# Substitutions in a minibinder against Trichinella PSF2

Target, the probable DNA replication complex GINS protein PSF2 from Trichinella: MEIEEAEFLAEKQIIEMLPNFKAPVLNLMTVTVGPFNPGVVTKAPLWLALLLCEQNRCRILPPSWLNVESLTEIRSAERAAPIFTKLPNPCFFEISTIILQKFSIEVPNADAVKALFHDILDIRMAKLDSSISAFFGSGSAHAVVNNLTSFEIIRIRSFLSDSLSRLNTLEMSANVNPFTVASASTSTSSTN

Starting binder, 64 residues: NEALYLFEKFIFQFSTEFAEAIENGDVKKAKELKKSMKKKLKEYNKEYKFDKDIYKFFLFLFED

Co-folded model of the target and the binder:
């Protein structure tokens, strides 16, 4: 449910790949891709890169932040911060999950990267649970939801939808509006 | 161009279903999905006539 919607948004994100074929610039309706030349790093939407890679027509390159050094720094920053830190991509969790599940061979030290990713996810989920609990426990007008990823926003929206159907007398804070908070994130992810 | 936009959405849905078939080792399903998309591509191209390079690339996506 939440994961399917998050994967849809993540698959529109741009990733680098190495094609083994040649094709010209293609002006598609939602995106321009190419030119593709064998062995030349090329930017493409993740959905296209996945489709090509599944057929052995390209190699997906992991994002520059999906490595031990970057994730160690991200984990340390997230542990130290009382609120959500800015992650390197609005679809950080979705992209990392896809690459580590299906293309771990392309990730140097993949087992170490998987462990770091899960640590970061656990820290973020604990912060998210605490923020949700504080919001409903206090009826607060001052909930801070900056720097949430698309996965986290979708998770909050699902939770709030269930809670609002049960809590029709609870006044919602102006700072926690599921319809406006999603658009206020640092994400550039788009359905376009 | 609405036809191109709709076909891109079909490709996106196909990519999800194809990846699942590959993950499950369902080679028969994967081939059926490619065949269905190739047929749909040809039907849309007859009516809309995609740009030659776009048509060739879409056809390439659904080759065995």
């Amino acid at each position: 449910m939440e994961i399917e919607e998050a994967e849809f948004l993540a698959e529109k994100q741009i990733i680098e790949m190495l094609p083994n074929f040649k094709a010209p610039v293609l002006n598609l309706m939602t995106v321009t891709v190419g030119p593709f030349n064998p062995g030349v790093v090329t930017k493409a939407p993740l959905w296209l890169a996945l489709l090509l890679c599944e057929q052995n027509r390209c190699r997906i390159l992991p994002p520059s932040w999906l490595n031990v050094e970057s994730l160690t720094e991200i984990r340390s920053a997230e542990r130290a911060a009382p609120i959500f830190t800015k992650l390197p991509n609005p679809c950080f969790f979705e992209i990392s999950t896809i690459i580590l599940q299906k293309f771990s061979i392309e990730v140097p030290n993949a087992d170490a990267v998987k462990a770091l990713f899960h640590d970061i996810l656990d820290i973020r989920m604990a912060k998210l649970d605490s923020s949700i609990s504080a919001f409903f426990g206090s009826g607060s007008a001052h909930a801070v939801v900056n720097n949430l990823t698309s996965f986290e926003i979708i998770r909050i929206r699902s939770f709030l939808s269930d809670s609002l159907s049960r809590l029709n007398t609870l006044e919602m804070s102006a700072n926690v509006n599921p319809f406006t908070v999603a658009s206020a994130s640092t994400s550039t992810s788009s359905t376009n | 161009n609405e036809a191109l936009y709709l076909f891109e959405k079909f490709i996106f849905q196909f990519s999800t279903e194809f990846a699942e078939a590959i993950e499950n080792g369902d080679v028969k399903k994967a081939k059926e999905l490619k065949k269905s998309m190739k047929k749909k591509l040809k039907e849309y191209n007859k009516e809309y006539k995609f740009d030659k390079d776009i048509y060739k690339f879409f056809l390439f996506l659904f080759e065995d």

The target's site combines helical residues, including W47, L48, L51, E54 and Q55, with loop residues such as F21, L26, L28, M29, T30 and R57. The binder approaches mainly with helices 1 and 3. All structures and outcomes here are computed, not measured. Each step is compared with the incumbent, the best design so far, and is carried forward only if it improves on it.

## The hydrophobic face and the target's M29 loop

Q: Say we engineer I22V/F57Y into the binder. Is the prediction a gain, a loss or no real change in binding?

A: A large predicted loss. Binder I22 only grazes target E54, whereas F57, on helix 3, nestles among target F21, L26, F36 and L48. The variant cannot be placed reliably. Burying a hydroxyl in that greasy pocket may be costly, but neither substitution is tested alone.

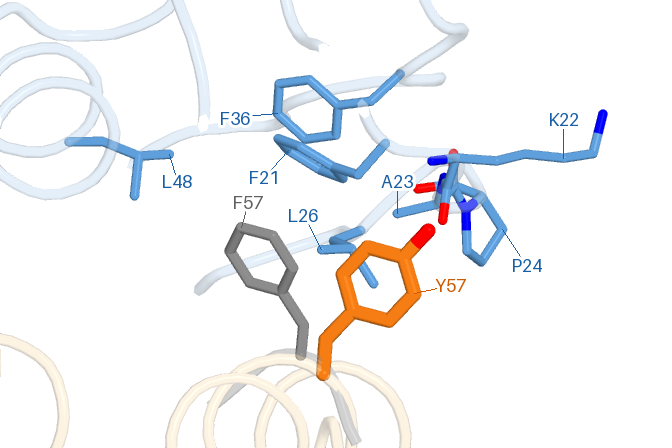
F57Y overlaid on the earlier pose near target F21, L26, F36 and L48, with the old side chain gray, the new one orange and target residues blue. These views use one predicted model apiece and draw its polar contacts as dashes; a bond that most other predictions lack is treated as absent in the text.

Q: In your view, is Y5W a predicted gain or loss for binding?

A: Seemingly neither; a wash. On helix 1, binder Y5 rests against target M29 and T30. Tryptophan keeps only M29, so the larger ring appears to add nothing.

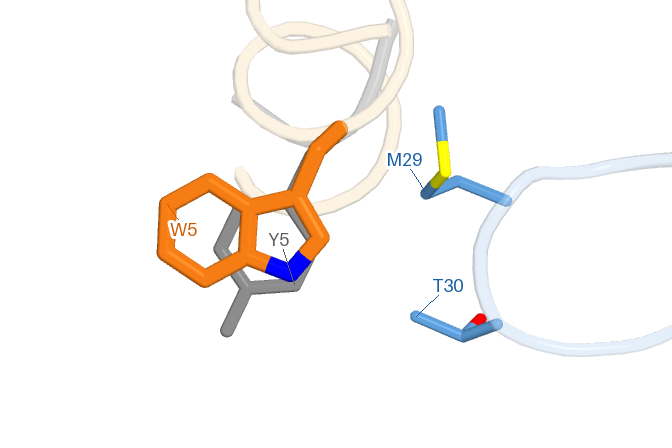
Y5W beside target M29 and T30.

Q: True or false: relative to the incumbent, E8F is predicted to favor binding.

A: False; it is predicted to disfavor binding. Binder E8, on helix 1, hydrogen-bonds to target T30 and to the backbone of M29 and T30. Phenylalanine still touches target L28 and M29 and reaches W47, but cannot make those bonds, which probably explains the loss. Binder Y5 and F58 also lose contact with the loop.

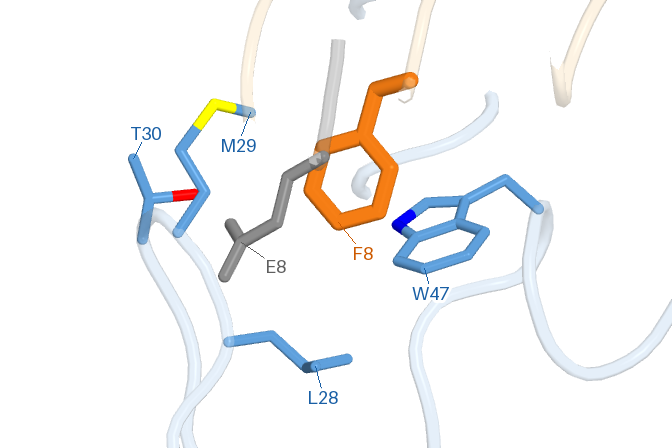
E8F with target L28, M29, T30 and W47.

Q: Say we introduce F18W/L61M. Predicted gain, loss or no real change?

A: A predicted loss. At binder position 18, tryptophan lies against target E54 and Q55 just as phenylalanine does. Binder L61, on helix 3, meets target L48, L51 and L52; methionine retains only L51 and the backbone hydrogen bond to Q55. Thinner packing is a plausible cause, though F18W may contribute.

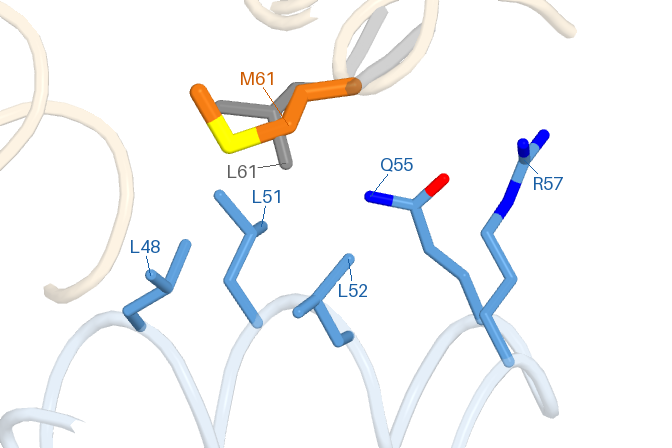
L61M near target L48, L51, L52 and Q55.

Q: Would you call F14Y/F57A a gain or a loss for predicted binding?

A: Seemingly a loss, and a large one. Binder F14, on helix 1, leans on target L51, and F57 fills the pocket beside target F21 and F36. No trustworthy pose emerges for the variant. Alanine would leave that pocket largely empty, but the added hydroxyl at 14 could also matter.

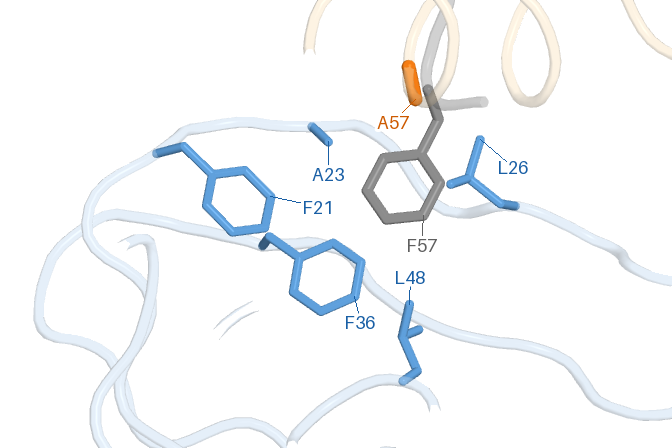
F57A overlaid on the earlier pose among target F21, L26, F36 and L48.

Q: True or false: F58Y is expected to favor binding.

A: False; predicted binding is about the same. Either ring on helix 3 touches target L28, so the hydroxyl seems tolerated, although binder L4 loses its own contact with L28.

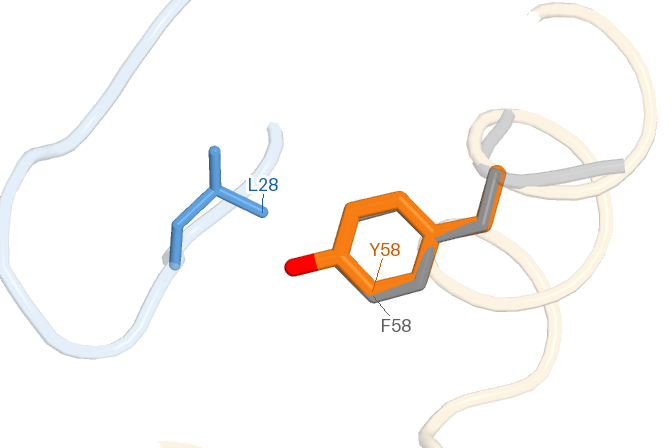
F58Y beside target L28.

Q: Say we make Y5M. Gain, loss or no real change in modelled binding?

A: No real change. Like tryptophan, methionine keeps target M29 and gives up T30, while binder L4 slips off target L28. Position 5 apparently does not need a ring.

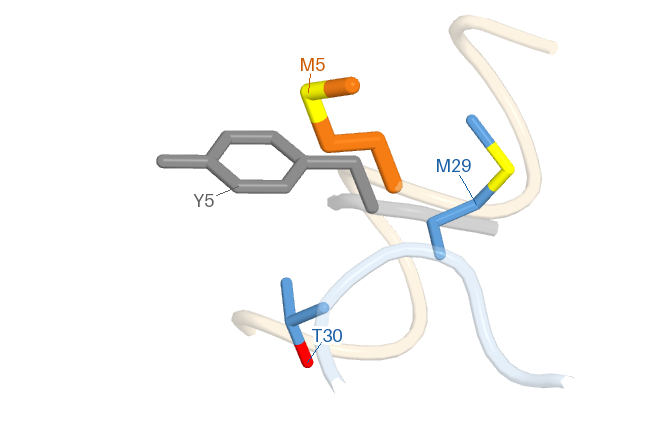
Y5M near target M29 and T30.

## The polar edge at target E54 and K102

Q: Do you expect A19H to be a gain or a loss for binding?

A: Seemingly neither, by prediction. Binder A19, on helix 1, hardly reaches target E54 and K102. Histidine presses against both and hydrogen-bonds to them, yet these contacts bring no clear benefit.

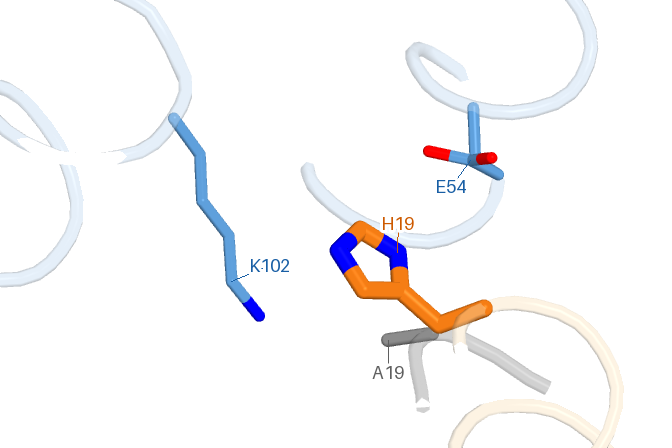
A19H with target E54 and K102.

Q: True or false: A19S is predicted to favor binding over the incumbent.

A: True, and the variant becomes the incumbent. Serine hydrogen-bonds to target E54 and K102, and binder E23 gains a salt bridge to K102. Since histidine bonds to the same partners without a gain, serine's small size or the added salt bridge may make the difference.

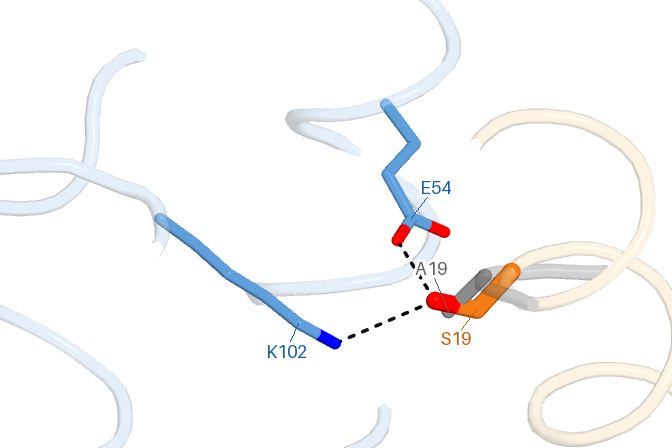
A19S with target E54 and K102.

## Around target R57 and the binder's helix ends

Q: Say we engineer in L4M/F60W. Predicted gain, loss or no real change?

A: A predicted loss. Binder position 4 keeps target L28 and M29. On helix 3, W60 adds target L52 to the F21 and R57 contacts of F60. However, binder L61 loses L52, Y5 loses target T30, and E63 loses its backbone hydrogen bond to R57. The bigger ring may crowd its neighbors, though L4M could share responsibility.

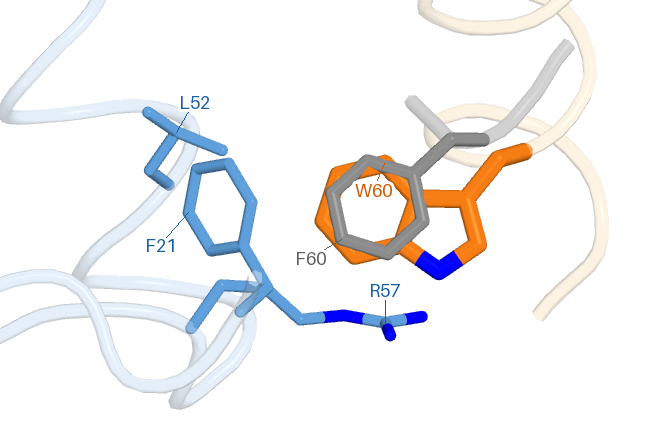
F60W among target F21, L52 and R57.

Q: Is E63F, in your view, a predicted gain or loss?

A: Seemingly a large loss. This binder residue, in the tail after helix 3, keeps its backbone hydrogen bond to target R57, so the contacts do not explain the result. Removing a negative charge near arginine is one possibility.

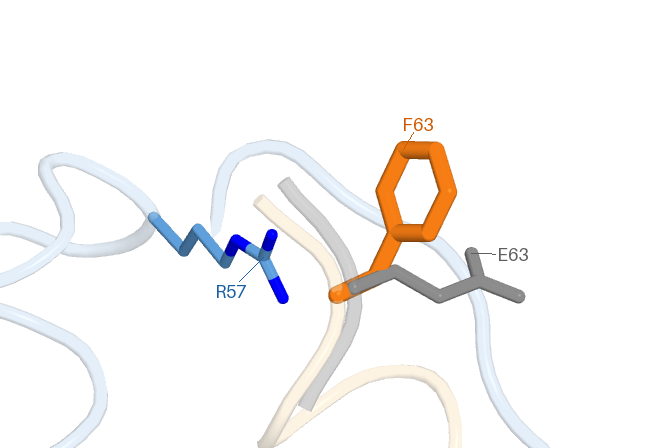
E63F beside target R57.

Q: True or false: Y5H/L61I is expected to favor binding.

A: False; it is predicted to disfavor binding strongly. Binder H5 keeps only target M29, as the tolerated tryptophan and methionine do. I61 retains the backbone bond to target Q55 but loses L48, L51 and L52. Binder E8 also loses its bonds to target T30, and I54 leaves target L28. Isoleucine's branching near the backbone may fit poorly, but its effect is not isolated.

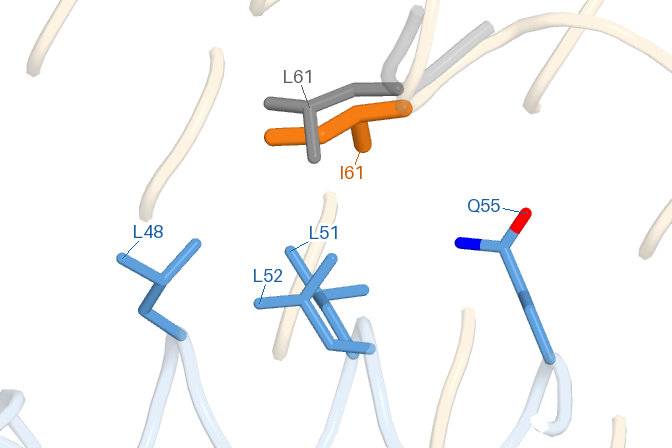
L61I near target L48, L51, L52 and Q55.

Q: Say we introduce N1S/E23D. Gain, loss or no real change in predicted binding?

A: A predicted gain, making this the new incumbent. The binder's first residue only brushes target M29 in either form. On helix 1, D23 preserves the salt bridge to target K102 but sits close to the likewise negative E54. The contacts offer no clear explanation, and neither substitution can be credited alone.

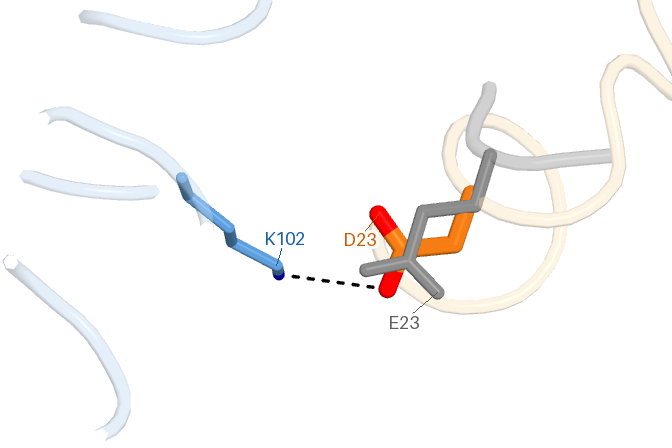
E23D beside target K102.

## The binder's helix 1 and its neighbors

Q: Would you judge L4M/F12M a gain or a loss for predicted binding?

A: Seemingly a loss. Binder position 4 touches target M29 before and after. Binder F12 lies against target F8, E11 and W47; methionine trades E11 for target K12. A ring may suit these aromatic neighbors better, though L4M confounds the comparison.

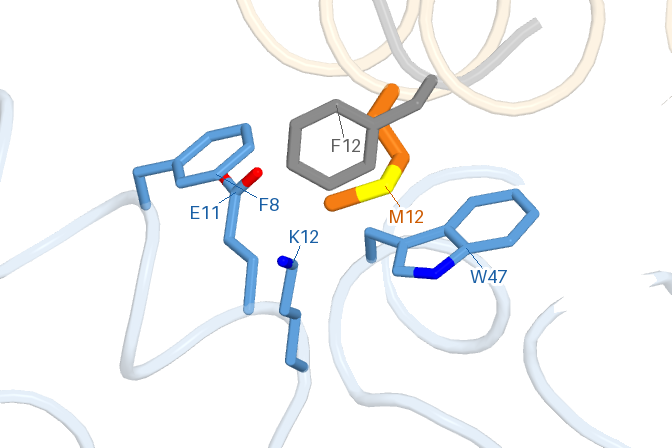
F12M with target F8, E11, K12 and W47.

Q: True or false: L4M/K40R is predicted to favor binding over the incumbent.

A: False; it is predicted to disfavor binding. Binder position 40, on helix 2, has no lasting target contact as lysine or arginine. Position 4 shifts from target M29 to L28, and binder E8 loses its hydrogen bonds to target T30, a plausible cause. Every variant containing L4M fares worse, but it never appears alone.

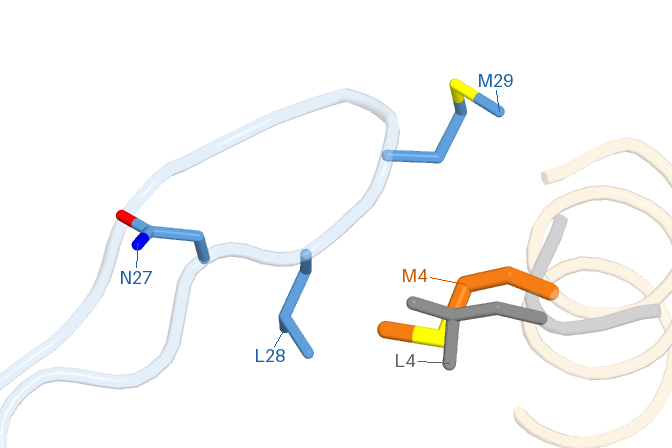
L4M near target N27, L28 and M29.

## What the target wants

The best design carries N1S/A19S/E23D. Its interface is modelled with confidence, and its predicted binding is far better than the start's: SEALYLFEKFIFQFSTEFSEAIDNGDVKKAKELKKSMKKKLKEYNKEYKFDKDIYKFFLFLFED

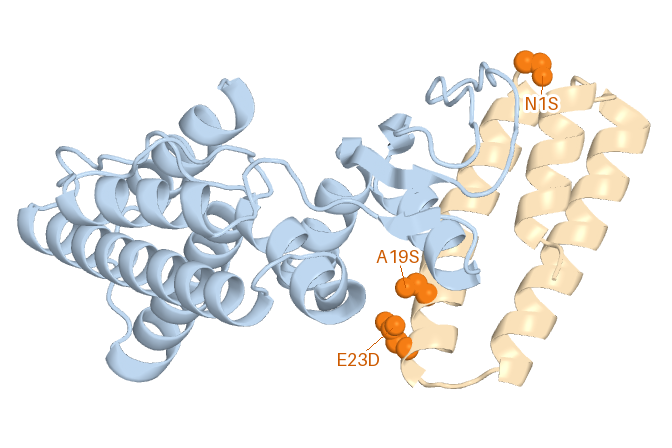
The final complex, with the target pale blue, the binder pale orange and side chains that differ from the start as orange spheres.

The predictions favor keeping the hydrophobic core: binder F57 in the pocket of target F21, L26, F36 and L48, L61 against target L51 and L52, F60 by target F21 and R57, and F12 by target F8 and W47. Support for these residues comes from paired substitutions, so their individual importance is inferred.

Around that core, the predictions favor polar partners: glutamate at binder position 8 for the target's M29 and T30, a small hydroxyl at 19 for target E54 and K102, and an acid at 23 for K102, with aspartate there accompanying S1. Binder position 5 tolerates tryptophan or methionine, and 58 tolerates tyrosine. The changes to avoid, by these predictions, are phenylalanine in place of binder E8 or E63 and, less certainly, reshaping the core side chains or putting methionine at position 4.